Engineer: What is the target?

Analyst: It is a gammaproteobacterial RNA 2',3'-cyclic phosphodiesterase. The site is a stretch of strands bearing aromatic, histidine and threonine side chains, bordered by arginine-rich loops.

Engineer: The target sequence is MSDSRAFFALWPDLEVRRQIARVGRSLNGCGGRMLQPQDLHLTLCFLGDLDAQRRRCVEAVADSFSAAPVVLQIDRIDQFPRARIFWVGPLGSPPSLITLHDRLSRALQSCGFAPETRAFTPHLTLYRKAQRVEPGRIDPPIRWLAESLTLACAVGGPSGAPSYRILNEWSLRGL

The starting minibinder, our first incumbent, is MLTEEQRERMEAAYEKVYDYLSPDEIIMNGGGAFNLEDLDAYDSPEFKAALAKALPDYSPEDIAEIARLMKEDAEENA

Folding the sequences together gives this model.
Amino acid sequence: MSDSRAFFALWPDLEVRRQIARVGRSLNGCGGRMLQPQDLHLTLCFLGDLDAQRRRCVEAVADSFSAAPVVLQIDRIDQFPRARIFWVGPLGSPPSLITLHDRLSRALQSCGFAPETRAFTPHLTLYRKAQRVEPGRIDPPIRWLAESLTLACAVGGPSGAPSYRILNEWSLRGL
Amino acid sequence: MLTEEQRERMEAAYEKVYDYLSPDEIIMNGGGAFNLEDLDAYDSPEFKAALAKALPDYSPEDIAEIARLMKEDAEENA
């Protein structure tokens, strides 16, 4: 039994995802396809294919992982123009989020995942297949207390946007 | 610069690729082999393998051509 296209992420609660989706609907002039509100998430670490052994390993890492909840303010609207991704995220790189990403990435090396050398750009994909987009701000910022670490995978469909399956979740409790 | 025919071919493939690849695969943070904001990613074996999964009816030659066209399109979107 294996899961393809797996990743660790922060998954917003209903109130936060509603606010982000409202921003997305207000920006409907960019073309492309907006993600469903339930699919909005901030990816921390992409894993790829997980066979049973790898899945047990990453879940054991998460079982022993200790980190405080992360307070985020989603106040930036921007794009990855080559990838045709329109996204929202925190302005700057919140130290607690960067630390969470770095610690998780290092812990996952014990499961055979290569260390990440590229800069981490925290974001939630809002539109895909998007055309030109002007950068912007969200005012007032959307406040998000991320209290859970989620393991998820993308599930493909023949004619639709990718949707996601939640594989497991862990509470962020501190220390 | 893509010709009209090349763009049409690339966009048709792009629709299938983006229906298959998640945003997380397109912009991989941690653990991933490529990031499509990086032009070198379009040349990588890892990206071509992902294209082959997304376009199972395409020959290896067609996959290589599509990757080249997608790279040229990405250069235009810089």

What are the answers based on?

Analyst: Every structure and every effect on binding is computed, not measured.

Engineer: What does D24Y+E37L do to the binder?

Analyst: Predicted affinity decreases sharply. In helix 2, D24 hydrogen-bonds to target H41, T43 and Y164, while loop residue E37 bonds to the backbone of target R82 and A83. The mutant lacks both carboxylates and cannot be placed reliably, though either mutation could be responsible.

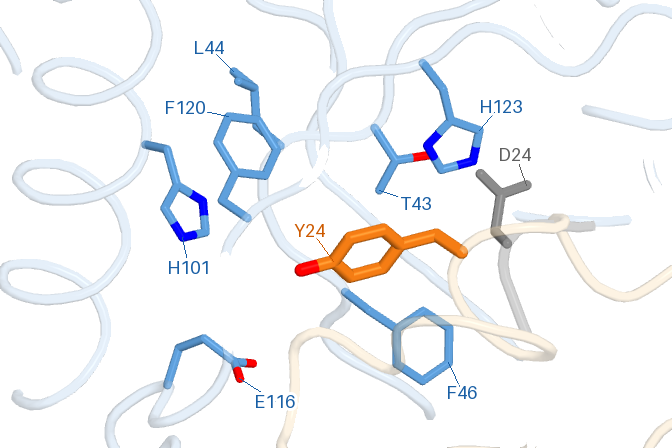
Close-up of D24Y near target T43, F46 and H123, with the old side chain gray, the new one orange and target residues blue. Throughout, dashed lines are the polar contacts of just the one model drawn; the text goes by what most predictions agree on, which may be fewer bonds.

Engineer: And L39F, in helix 3?

Analyst: It ranks lower. Both side chains rest against target R82, but binder A74 loses its backbone hydrogen bond to that arginine. The ring may be too bulky there.

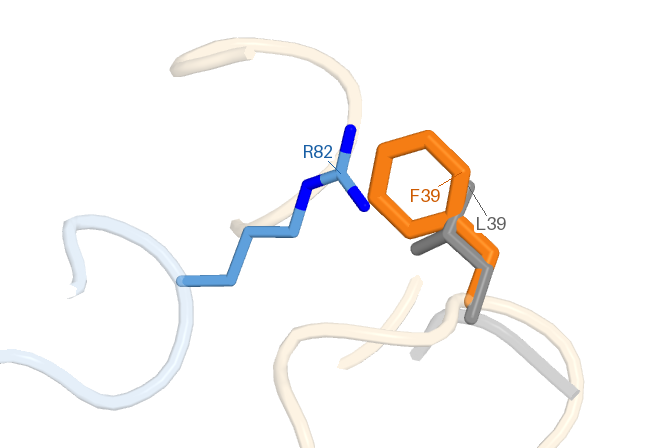
L39F is shown with target R82.

Engineer: How does I27T+M28F fare?

Analyst: It is predicted to improve binding and becomes the incumbent. At the end of helix 2, T27 keeps isoleucine's contact with target F80, gives up A83, and hydrogen-bonds to H123 instead of just leaning on it. M28 touches only target F46, whereas F28 also reaches T43, F120 and H123. A ring plausibly suits this aromatic patch, but neither mutation can take sole credit.

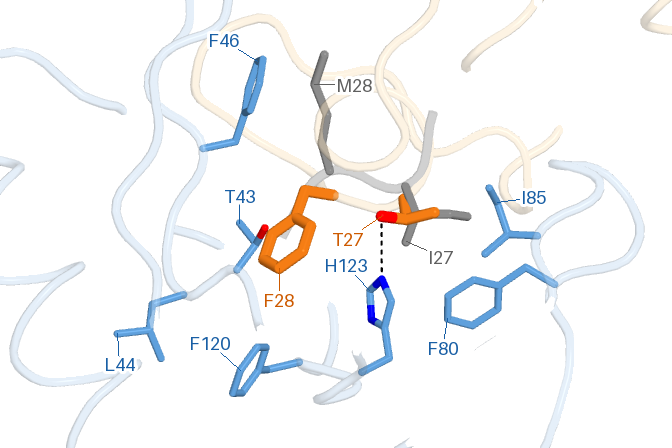
M28F and I27T appear among target T43, F46, F80, F120 and H123.

Engineer: What about E11V+D24G+N77L?

Analyst: That is predicted to be very harmful. Valine removes E11's salt bridge to target R84, and glycine removes the side chain bonding to target H41, T43 and Y164. N77 only grazes the target to begin with. No dependable complex emerges, and the lost acids are the likelier cause.

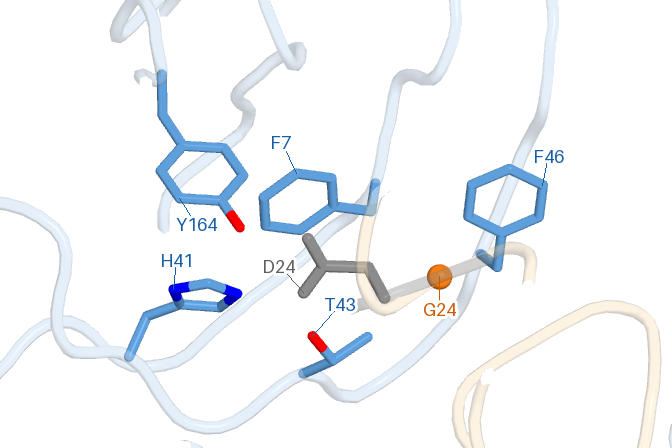
D24G is drawn with target F7, H41, T43, F46 and Y164.

Engineer: What happens with E15W+E37F?

Analyst: The mutant ranks far lower, and its placement is uncertain. E15, in helix 1, pairs with target K129, and E37 accepts hydrogen bonds from the target's R82–A83 backbone. The aromatic replacements can do neither job.

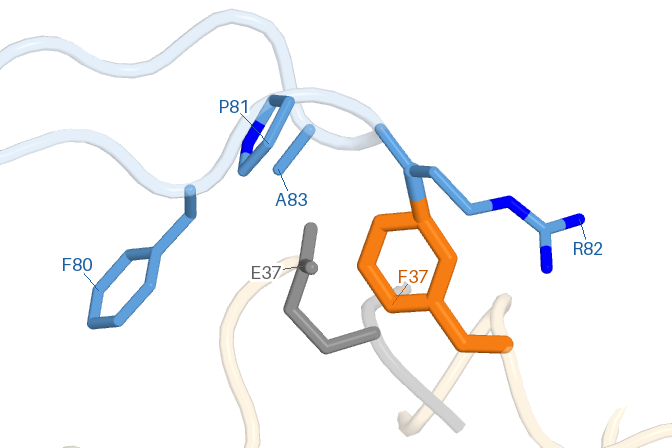
E37F is shown beside target F80, P81, R82 and A83.

Engineer: And Y18L, in helix 1?

Analyst: Predicted affinity increases, so this is the new incumbent. Leucine keeps the backbone hydrogen bond to target R128 and sits against R84 and K129, where tyrosine lies against R128 and K129. It probably fits well between their aliphatic stems. Binder Y14 gains a bond to the target's R82 backbone and D40 a salt bridge to R118, although T27 loses its bond to H123.

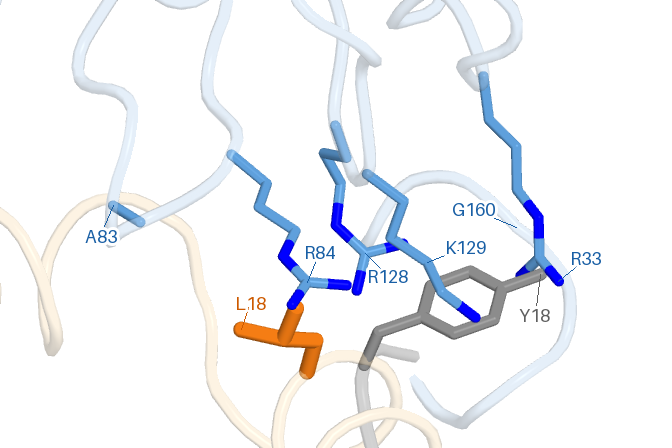
Y18L appears with target R84, R128 and K129.

Engineer: How about E11Q+L36G+E37D?

Analyst: It is predicted to impair binding. Q11 loses the salt bridge to target R84, G36 gives up leucine's packing against target R82 and A83, and D37 leaves that loop's backbone. Removing leucine may loosen the binder's loop, but the effects cannot be separated.

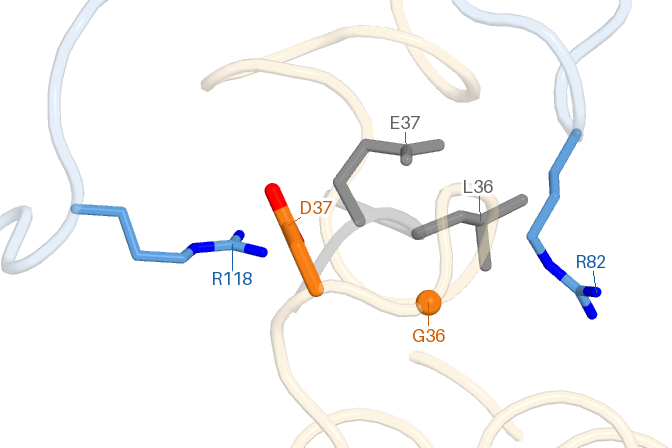
E37D and L36G are shown near target R82 and R118, with the old binder overlaid on the new pose.

Engineer: What does G31L+E37A give?

Analyst: A large decrease in predicted affinity. Loop residue G31 only skims target F46 to G48, and leucine finds no lasting contact. A37 loses E37's hold on target F80, R82 and A83, again suggesting that the carboxylate matters, although replacing glycine could also distort the loop.

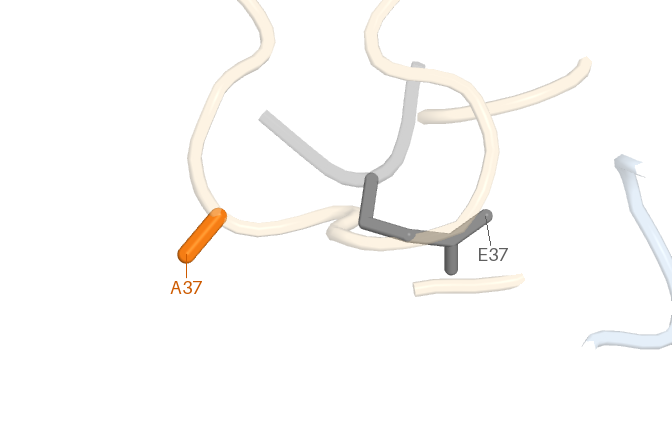
E37A is shown with the old binder overlaid on the new pose and no target residue near enough to draw.

Engineer: And D24V+D40Y+D73Q?

Analyst: This ranks far lower, with no trustworthy binding arrangement. Valine cannot make D24's hydrogen bonds to target H41 and T43, and tyrosine cannot form D40's salt bridge to target R118. D73 has no stable contact to lose. Losing D24 is a recurring suspect, though never an isolated one.

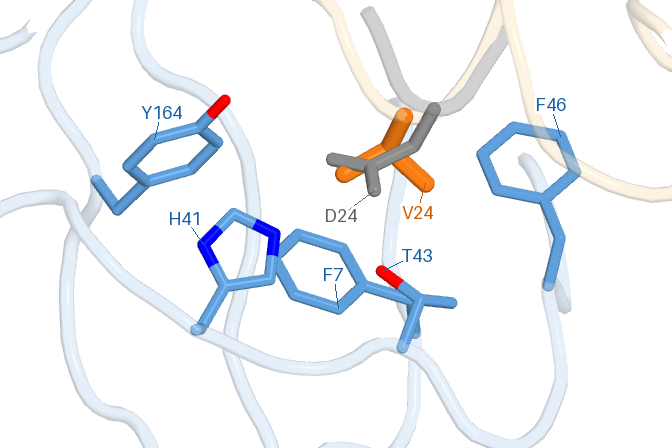
D24V is drawn with target F7, H41, T43, F46 and Y164.

Engineer: What about Y14H, in helix 1?

Analyst: It is predicted to be harmless but no better, so the incumbent stays. Histidine keeps the hydrogen bond to the target's R82 backbone and loses tyrosine's packing against R84, which appears dispensable.

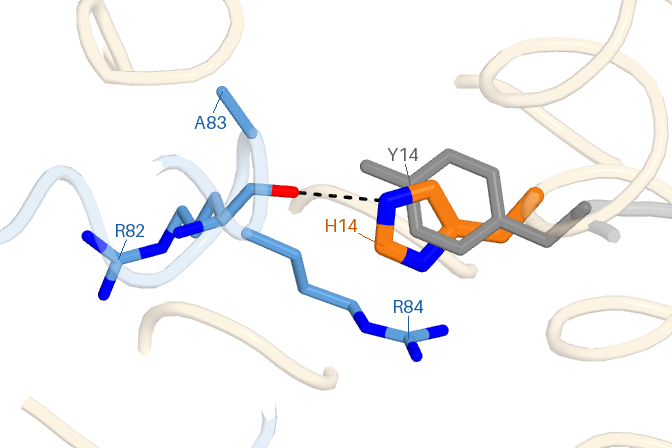
Y14H sits beside target R82, A83 and R84.

Engineer: How does N29M+E37D do?

Analyst: Predicted affinity is essentially unchanged. In the loop, M29 still touches target R118 but lacks asparagine's hydrogen bond. Here D37 keeps glutamate's contacts with target F80, R82 and A83. The shorter acid can apparently serve, so the decrease with E11Q+L36G+E37D probably involves the accompanying mutations.

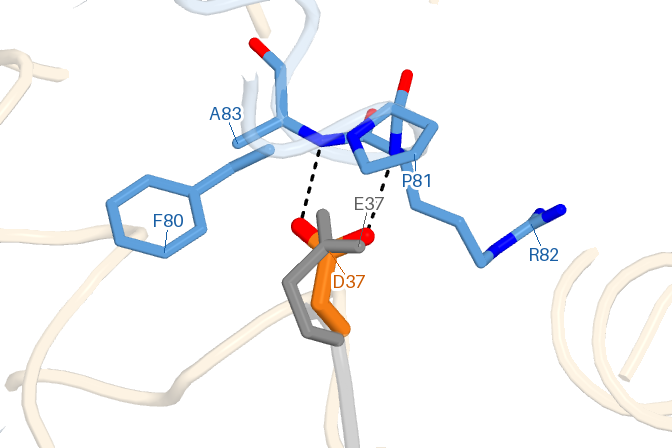
E37D is shown with target F80, P81, R82 and A83.

Engineer: And K16A+F34M+L39I?

Analyst: The set is predicted to be helpful and is carried forward. Positions 16 and 34 make no persistent target contact before or after, and I39 merely brushes target R82. Elsewhere, binder E15, P23 and N29 gain contacts with target R84, I85 and E116 respectively, while F28 loses H123. The mutated residues' own contacts do not explain the gain.

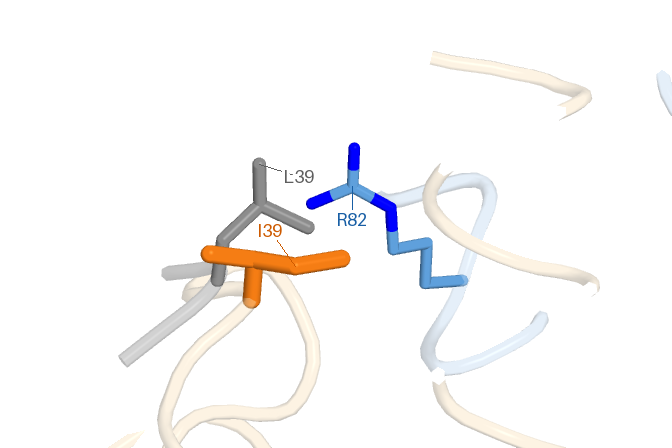
L39I appears next to target R82.

Engineer: What comes of E15D+Y20M+L36Y?

Analyst: It ranks level with the incumbent, which stays. D15 keeps the salt bridge to target K129 but drops the one to R84. Position 20 bonds to target R5 through its backbone, which methionine preserves, and Y36 rests on target A83 as leucine does. Those retained contacts may explain the tolerance.

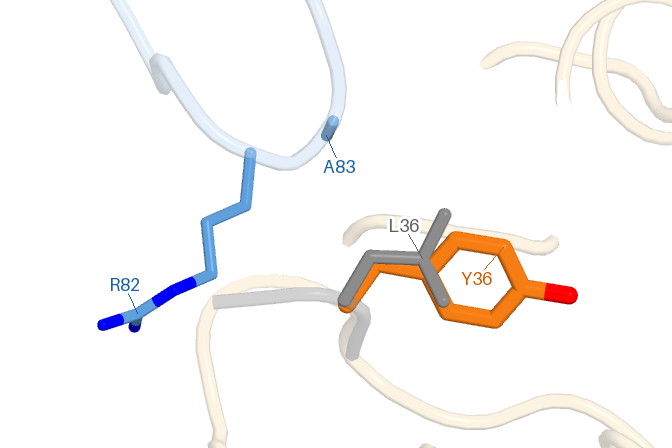
L36Y is drawn with target R82 and A83.

Engineer: What about P23H+E25F+T27I, all in helix 2?

Analyst: They are predicted to impair binding severely. H23 keeps proline's contacts and adds hydrogen bonds to target T125 and R128, and I27 regains target A83 and H123. However, F25 loses the salt bridge to target R5, and binder L18 loses its hold on target R128 and K129. Those losses, or removing a proline that shapes the helix's start, may outweigh the additions.

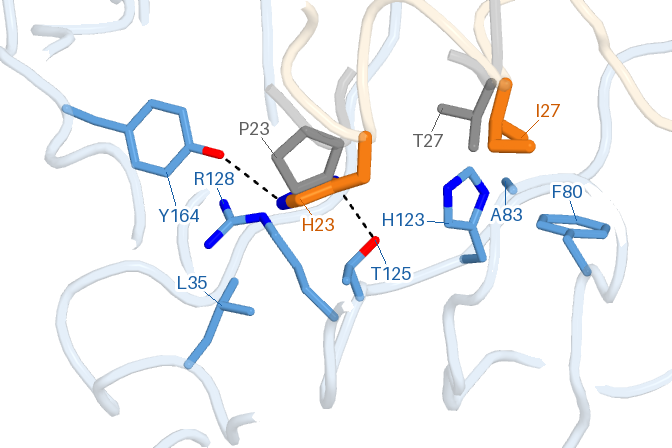
P23H and T27I are shown among target F80, A83, H123, T125 and R128.

Engineer: And I26V+L36T+Y42W?

Analyst: Predicted affinity decreases steeply. In helix 2, I26 lies against target A83 and I85, while the shorter valine scarcely reaches A83. T36 trades packing for a hydrogen bond to that residue's backbone, and W42, in helix 3, leans more on target R82. Binder N29 also loses its bonds to target E116. The new contacts may not repay the lost hydrophobic cover.

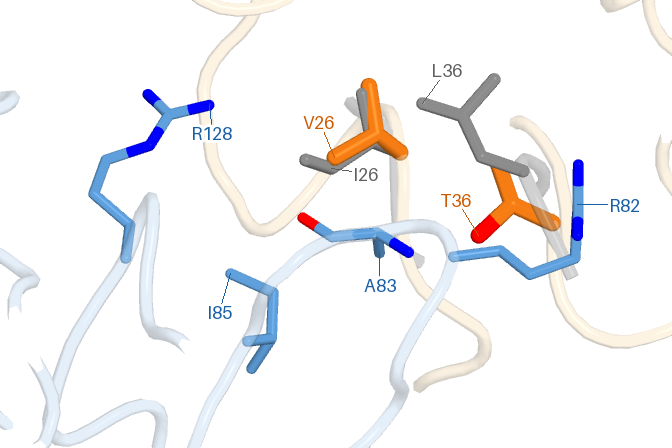
L36T and I26V appear with target R82, A83, I85 and R128.

Engineer: How does L18I+Y42R compare?

Analyst: It ranks lower. I18 keeps its contacts with target R84 and R128 but loses K129, perhaps because it branches closer to the backbone. R42 loses tyrosine's faint contact with target R82 and adds positive charge near a basic surface, which could also count against it.

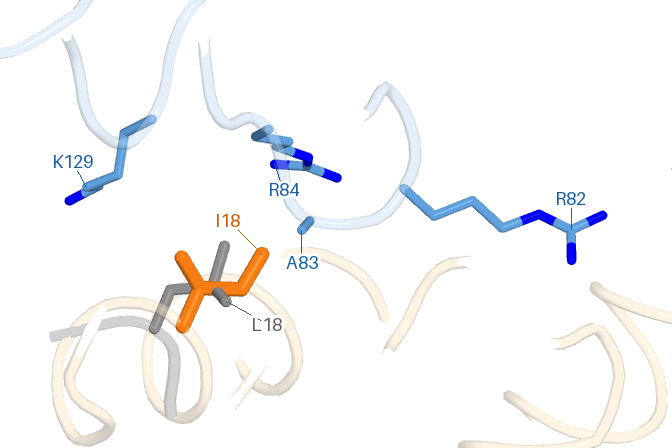
L18I is drawn with target R82, A83, R84 and K129.

Engineer: What does L18W+N35D+A74D do?

Analyst: It is predicted to be strongly harmful. D35 in the loop and D74 in helix 5 add salt bridges to target R118 and R82 respectively. W18 trades target R84 for packing and a hydrogen bond at A83, while binder Y14, E15 and D19 lose polar contacts with target R82, R84 and R33. The large ring may displace helix 1, though the new acids could share the blame.

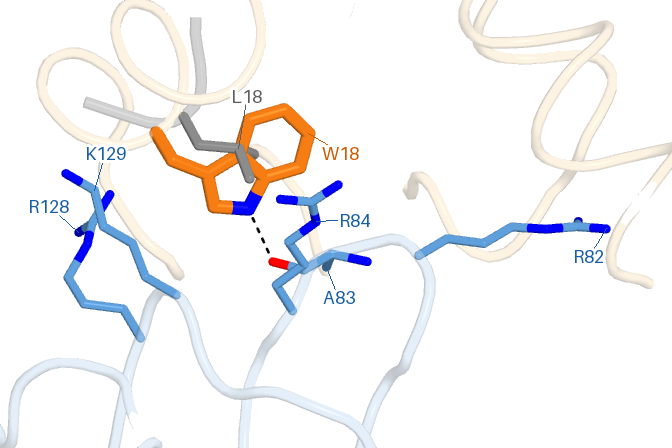
L18W is shown among target A83, R84, R128 and K129.

Engineer: And E25D?

Analyst: Predicted affinity decreases. Aspartate keeps the salt bridge to target R5 but no longer lies against F46. Since phenylalanine here keeps F46 and loses R5, glutamate seems to suit because it has both the charge and the reach.

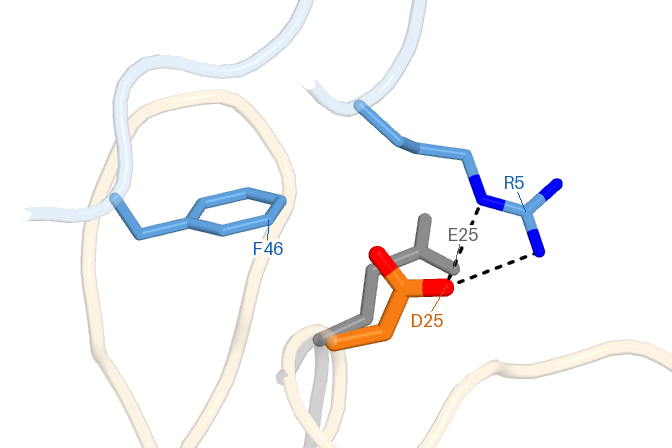
E25D appears with target R5 and F46.

Engineer: Which design is best overall?

Analyst: The one carrying K16A+Y18L+I27T+M28F+F34M+L39I, which ranks far higher than the start and has a confidently predicted interface. Its sequence is MLTEEQRERMEAAYEAVLDYLSPDEITFNGGGAMNLEDIDAYDSPEFKAALAKALPDYSPEDIAEIARLMKEDAEENA

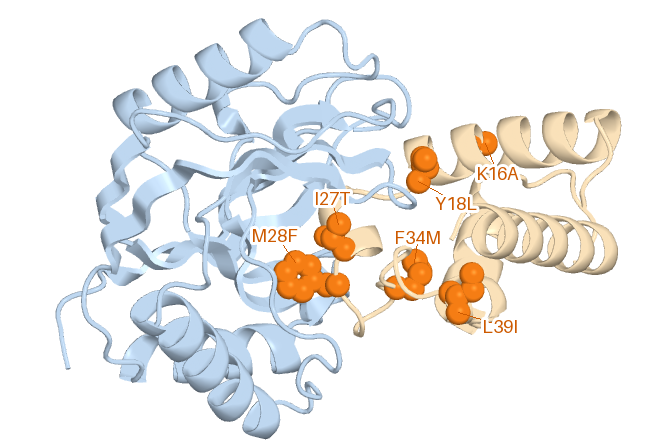
The whole final complex is shown with the target pale blue, the binder pale orange and side chains that differ from the start as orange spheres.

Engineer: So what does this target want from a binder?

Analyst: The predictions favor well-placed acids around a hydrophobic center. Binder D24 bonds to target H41 and T43, E25 spans target R5 and F46, and an acid at 37 holds the target's R82–A83 backbone. Acids in helix 1 meet target R84 and K129, with leucine the preferred fit at 18.

In the center, they favor binder P23 against target I85 and T125, I26 against A83 and I85, and the T27 and F28 pair against F80, T43 and F46. Positions 14, 20 and 29 look more forgiving, and 36 accepts leucine or tyrosine.

They argue against removing the carboxylates at 24 and 37, shortening 25, 26 or 36, and placing bulky rings at 18 or 39, although much of that evidence comes from combined mutations. Extra salt bridges and hydrogen bonds do not reliably raise predicted affinity when existing contacts are lost.